Biochemist: The target is an AlpA family phage regulatory protein from Chryseobacterium: MQENRYMDLNSLIKYIPFTKATIYSKVNRNQIPFKKIGKKLIFSKEEIDRWIDEGGKMKKEVKIPVLVV

The starting design is a nanobody: QVQLQESGGGLVQAGGSLRLSCAASGTTISTYDLGWYRQAPGKERELVAGIGSGGSTNYADSVKSRFTISRDNAKNTVYLQMNSLKPEDTAVYYCAAISSGYDIRLYWGQGTQVTVSS

Computed backbone of the complex, before any changes:
Amino acid sequence: MQENRYMDLNSLIKYIPFTKATIYSKVNRNQIPFKKIGKKLIFSKEEIDRWIDEGGKMKKEVKIPVLVV
Amino acid sequence: QVQLQESGGGLVQAGGSLRLSCAASGTTISTYDLGWYRQAPGKERELVAGIGSGGSTNYADSVKSRFTISRDNAKNTVYLQMNSLKPEDTAVYYCAAISSGYDIRLYWGQGTQVTVSS
């Protein structure tokens, strides 16, 4: 379980090859998974990895669990 | 089918220069953000330099002023000019490309070895 693996913006651009400008644009358009705590953007490494694996599609939060087979 | 192929690596003495190239096929990179990463034995892969589709750049602190990333969209190629090389720059260098549009795809090259001897 890696619930505590969070990245700020500077860490995220070291992790994937988006620039800061691209990340800001995607955040503003709700096209990348993020959380906002006050003015700070944070990104879950697990959510980012999954988001990349699925082609960058934003998941609609579903109340019914999607079970991994 | 998208592929990235790095070239230009090799053995160089400290203080020397190399220019890495990464040729893309199967897509046009003009709308992609691009990056160079490196991984030394026993270490985690780290960002070296990135360049956005709009031309913005970012660099690791350890390579600032010595390395320059650039892109040539007409040749579908990204470059890394490496000057004032140090033994600690020894690593496998990987080209990475990620689409910046609606549908995200991340691609990695197979890597090119850079070895800097003292």

With each chain numbered sequentially, how does it sit?

Structural biologist: Every structure and binding verdict here is computed, and none has experimental support. The binder's Y37, A96, I98 and L106 surround target P17, while its D33 and S56 hydrogen-bond to target T19. In CDR3, S100 reaches target K26, and I104 lies against target F18, W51, G55 and G56.

Biochemist: What does D33Y/G101W do?

Structural biologist: In CDR1, D33 packs on target F18 and T22 and hydrogen-bonds to T22 and the T19 backbone; CDR3's G101 grazes target K26. Predicted affinity falls. No reliable pose emerges, perhaps because two added rings crowd the interface.

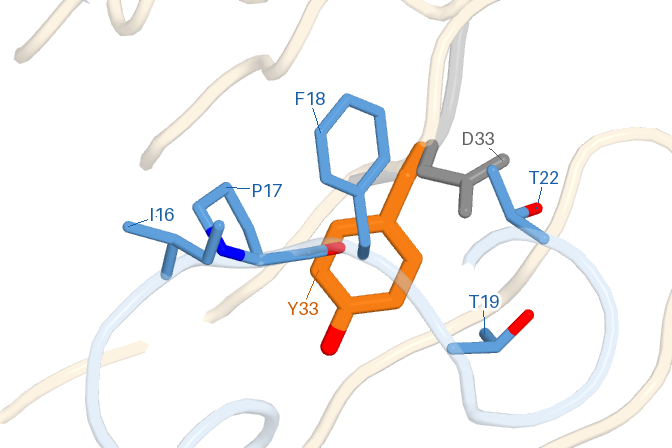
D33Y overlaid on the earlier pose near target F18, T19 and T22, with the old side chain gray, the new orange and the target blue. Only one of the repeated predictions is pictured each time, with dashes for its possible hydrogen bonds; the text follows the consensus of the predictions, so the two can differ.

Biochemist: And D103E/R105S, in CDR3?

Structural biologist: D103 forms a salt bridge with target K57; R105 has no steady partner. The mutant is predicted to impair binding. Its placement is uncertain, so keeping the acid is not enough.

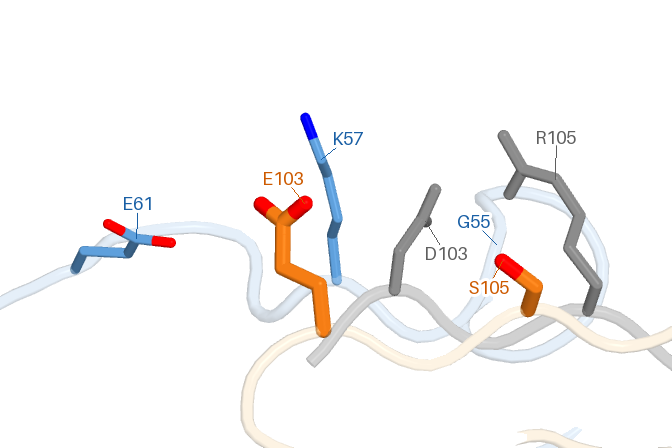
D103E/R105S near target G55, K57 and E61.

Biochemist: What about Y102G/D103N/I104V?

Structural biologist: Y102 brushes target G56, D103 makes that salt bridge, and I104 adds a backbone hydrogen bond with target G55 to its packing. Predicted affinity rises sharply, making this the parent sequence. The salt bridge goes. V104 keeps its contacts except target F18, which S100 now packs on. A slimmer, more flexible loop may settle better, though no substitution earns individual credit.

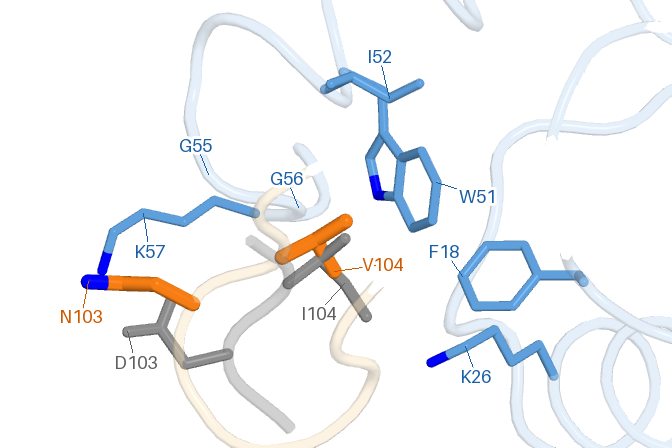
I104V and D103N near target F18, W51, G55 and K57.

Biochemist: How does D33S/G35E/G52A fare?

Structural biologist: D33 bonds to target T19 and T22, while G35 in CDR1 and G52 in CDR2 skim target P17 and T19, respectively. The modelled interface deteriorates badly. There is no dependable pose; serine may be too short, or glutamate unwelcome beside the nonpolar proline.

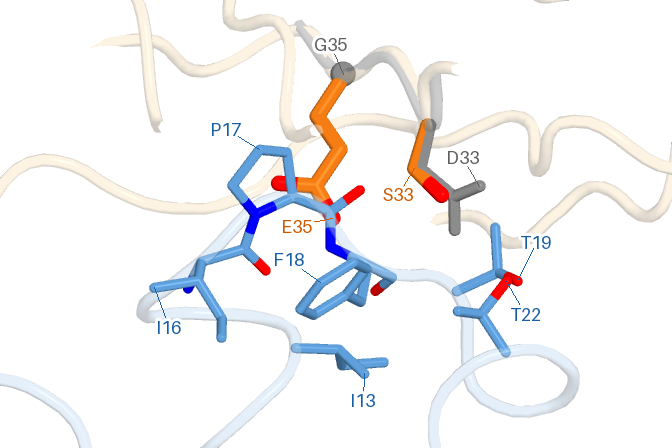
D33S and G35E overlaid on the earlier pose near target P17, T19 and T22.

Biochemist: Take I98L/V104I.

Structural biologist: I98 packs on target P17 and F18, and V104 on target W51, G55 and G56. Predicted affinity falls steeply, leaving the pose unresolved. The starting design accommodates I104, so leucine's different branching is a suspect, although the loop has since changed.

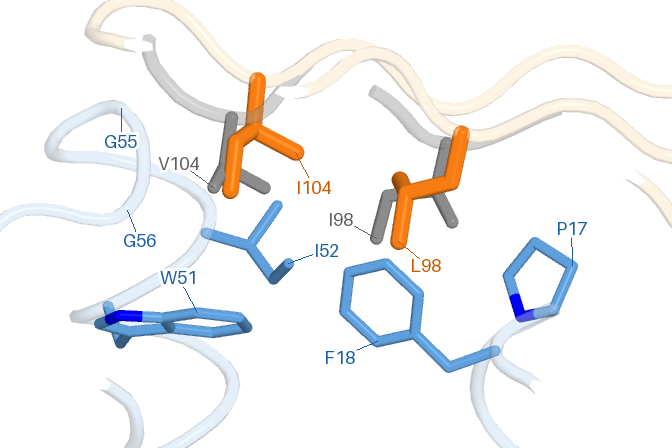
V104I and I98L near target P17, F18 and W51.

Biochemist: And G50R/G52D/S99N?

Structural biologist: Both CDR2 glycines lightly touch target T19, and S99 grazes target F18. This is predicted to impair binding severely. R50 packs on target P17 and bonds to the I13 and F18 backbones, but D33 loses its T19 bond and T22 packing, and L47 loses target I13. The arginine may wedge existing contacts apart.

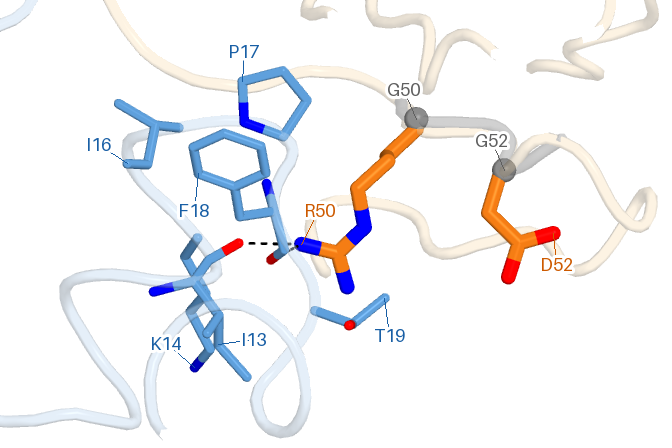
G50R and G52D near target I13, F18 and T19, with the old binder overlaid on the new pose.

Biochemist: What happens with G35P/G52L/I98V?

Structural biologist: The glycines sit by target P17 and T19, and I98 covers P17 and F18. The modelled interface deteriorates greatly, with no trustworthy placement. Proline could distort the strand, leucine could crowd, and valine offers less packing surface.

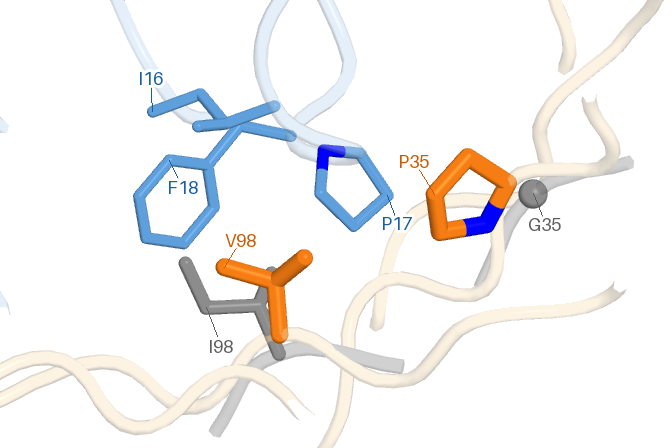
I98V and G35P overlaid on the earlier pose near target P17 and F18.

Biochemist: What about G35F/S99W?

Structural biologist: These small residues just reach target P17 and F18, respectively. Predicted affinity falls a long way, and the pose is uncertain. Light contact need not mean room for a ring.

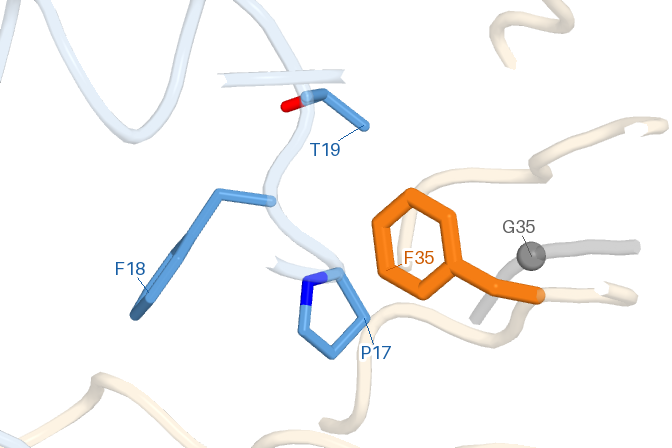
G35F near target P17, F18 and T19.

Biochemist: And I51K/N103L?

Structural biologist: CDR2's I51 skims target T19; N103 skims target G55 and K57. The modelled interface deteriorates. L103 now packs on G55, and K51 stays marginal. Position 51 usually faces the nanobody's core, where a charge could be costly.

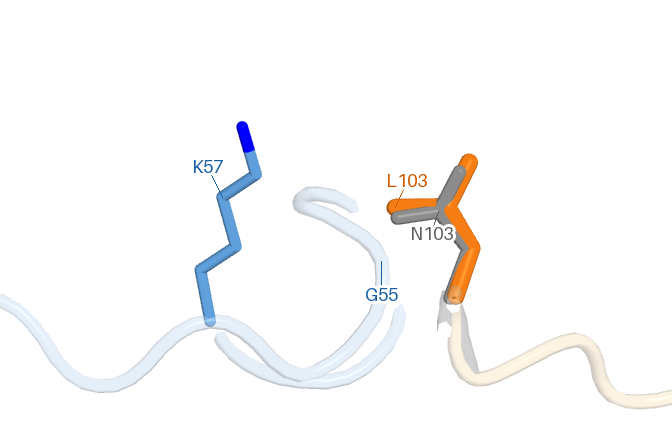
N103L near target G55 and K57.

Biochemist: How about D33Y/L34M/G50L?

Structural biologist: D33 holds target T19 and T22, while L34 grazes target P17 and G50 grazes T19. The mutant is predicted to impair binding heavily. No convincing pose forms, possibly because of the added bulk.

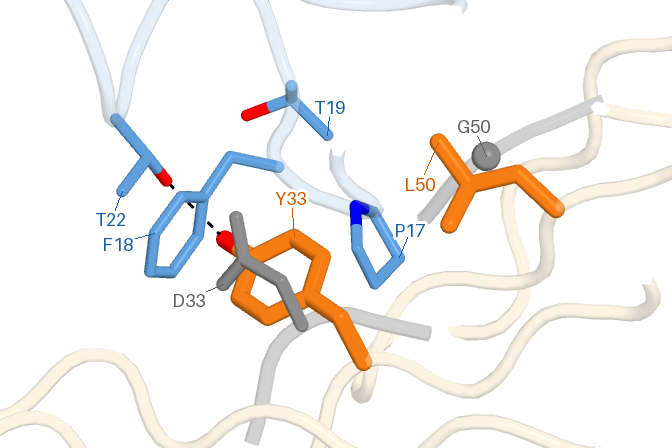
D33Y and G50L near target P17, T19 and T22.

Biochemist: And D33Y/G50K?

Structural biologist: Both original residues adjoin target T19, D33 bonding to its backbone. Predicted affinity falls sharply. Y33 packs broadly and keeps the T22 bond, but not the T19 one. K50 bonds to the target's I13 and F18 backbones. Meanwhile binder Y37 trades target I13, K14 and P17 for Y15, suggesting that the bulk shifts the fit.

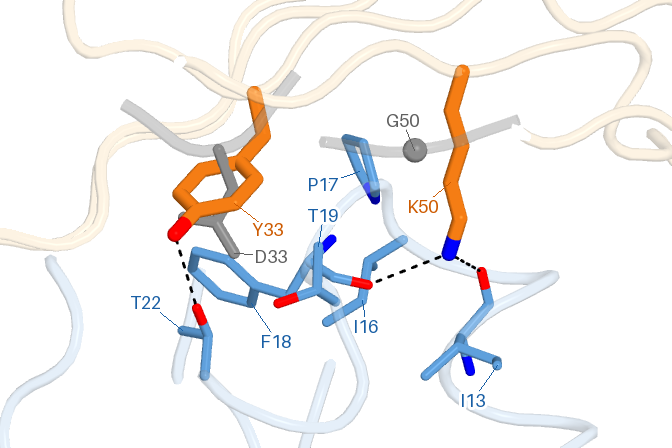
D33Y/G50K near target I13, P17, F18, T19 and T22.

Biochemist: What does D33A/L34V/N58I do?

Structural biologist: D33 supplies its hydrogen bonds, L34 brushes target P17, and CDR2's N58 packs on target T19. The modelled interface deteriorates drastically, with no settled pose. Removing two polar side chains around T19 is a plausible cause.

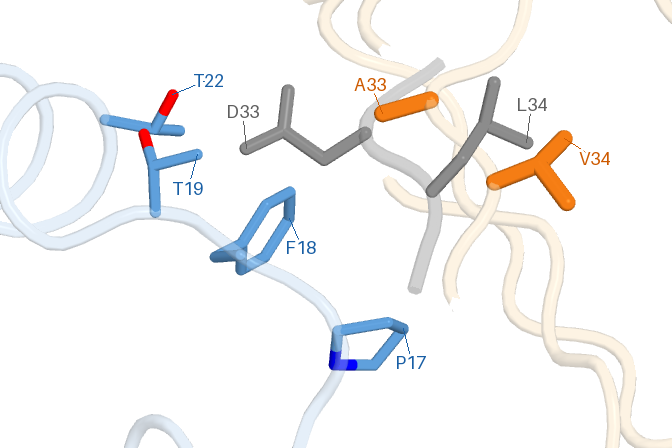
D33A and L34V near target P17, T19 and T22.

Biochemist: And L34V alone?

Structural biologist: The leucine only skims target P17. Predicted affinity rises, and this becomes the parent sequence. Valine touches just as lightly, so contacts don't explain it; it may support the strand better from within.

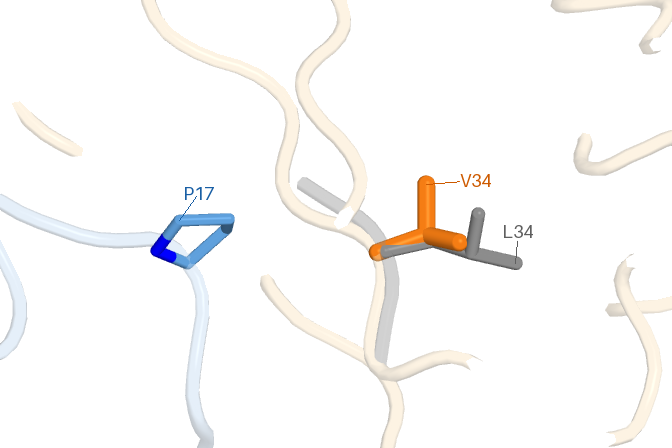
L34V near target P17.

Biochemist: What about T31I/N58D?

Structural biologist: CDR1's T31 has no steady partner, and N58 now packs on target T19 and K20. The pair is predicted to improve binding and joins the parent sequence. D58 keeps that packing and adds a hydrogen bond to the K20 backbone. An acid suits this helix start, with its exposed amides and lysine. I31 makes no steady contact, but may contribute.

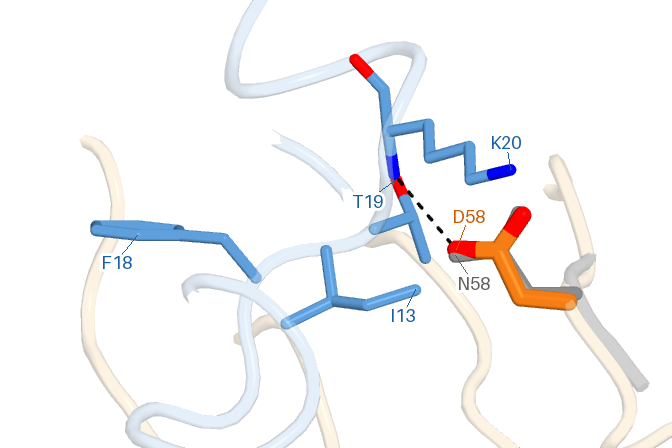
N58D near target T19 and K20.

Biochemist: And V34L/R105T?

Structural biologist: V34 grazes target P17, and R105 has no lasting contact. Predicted affinity falls steeply, although D33 gains a bond to target T19. L34 and T105 add no contacts to explain it. Undoing the valine probably accounts for part, and losing arginine may add more.

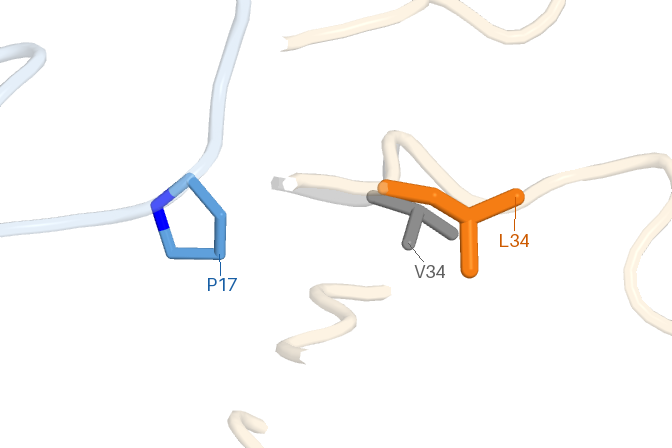
V34L near target P17.

Biochemist: What about R105K?

Structural biologist: The arginine has no regular target partner. Predicted affinity is about unchanged, so the parent sequence stays. Lysine also lacks a partner and preserves the charge.

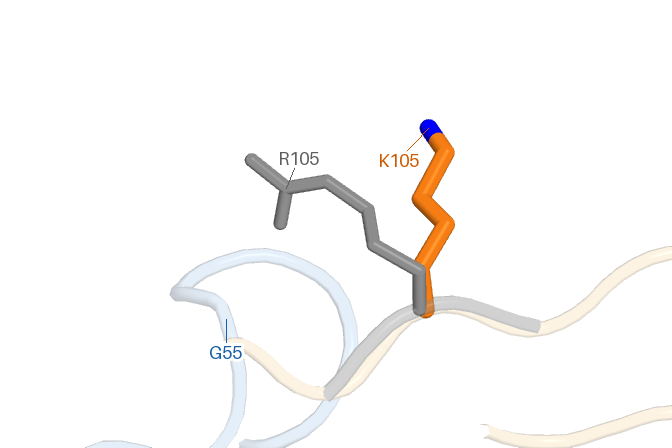
R105K near target G55.

Biochemist: And T28S/S100A?

Structural biologist: CDR1's T28 makes no steady contact; S100 bonds through its backbone to target K26. The modelled interface holds level, and neither substitution is kept. A100 retains the bond, which needs no hydroxyl.

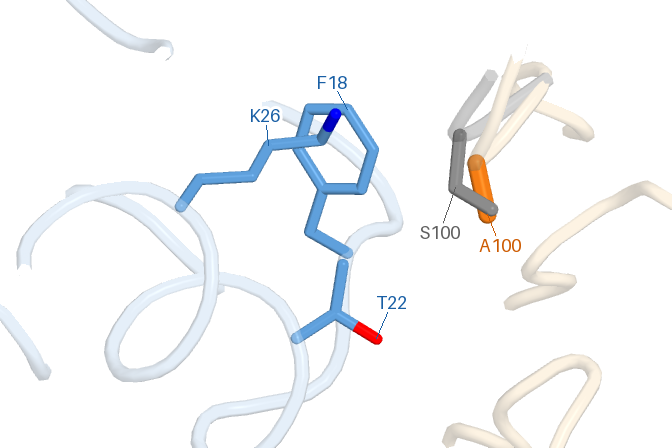
S100A near target F18, T22 and K26.

Biochemist: Which design comes out best?

Structural biologist: The one carrying T31I/L34V/N58D/Y102G/D103N/I104V, with a confidently modelled interface and predicted affinity far above the start: QVQLQESGGGLVQAGGSLRLSCAASGTTISIYDVGWYRQAPGKERELVAGIGSGGSTDYADSVKSRFTISRDNAKNTVYLQMNSLKPEDTAVYYCAAISSGGNVRLYWGQGTQVTVSS

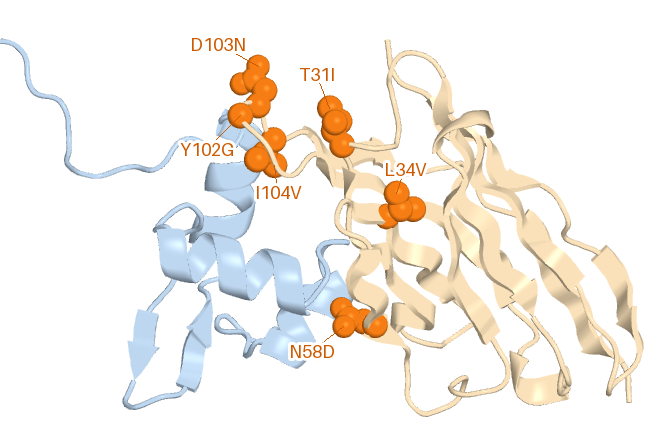
The final complex, with the target pale blue, the binder pale orange and the changed side chains as orange spheres.

Biochemist: So what does this target want?

Structural biologist: The predictions favor nonpolar packing around target P17 and F18, from binder A96, I98 and L106, with framework Y37 and L47 holding target I13 and K14. Target T19, K20 and T22 suit short hydrogen-bonding side chains: binder D33, S56 and D58. Target W51, G55 and G56 suit a compact hydrophobic residue, V104, following G102 and N103; the K57 salt bridge is dispensable. Inside the binder, valine is preferred to leucine at 34.

Avoid replacing binder D33 or I98, enlarging its glycines at 35, 50 and 52, or removing the charge at 105, though that evidence comes from combined substitutions. Extra contacts appear to be a poor trade when they displace existing ones.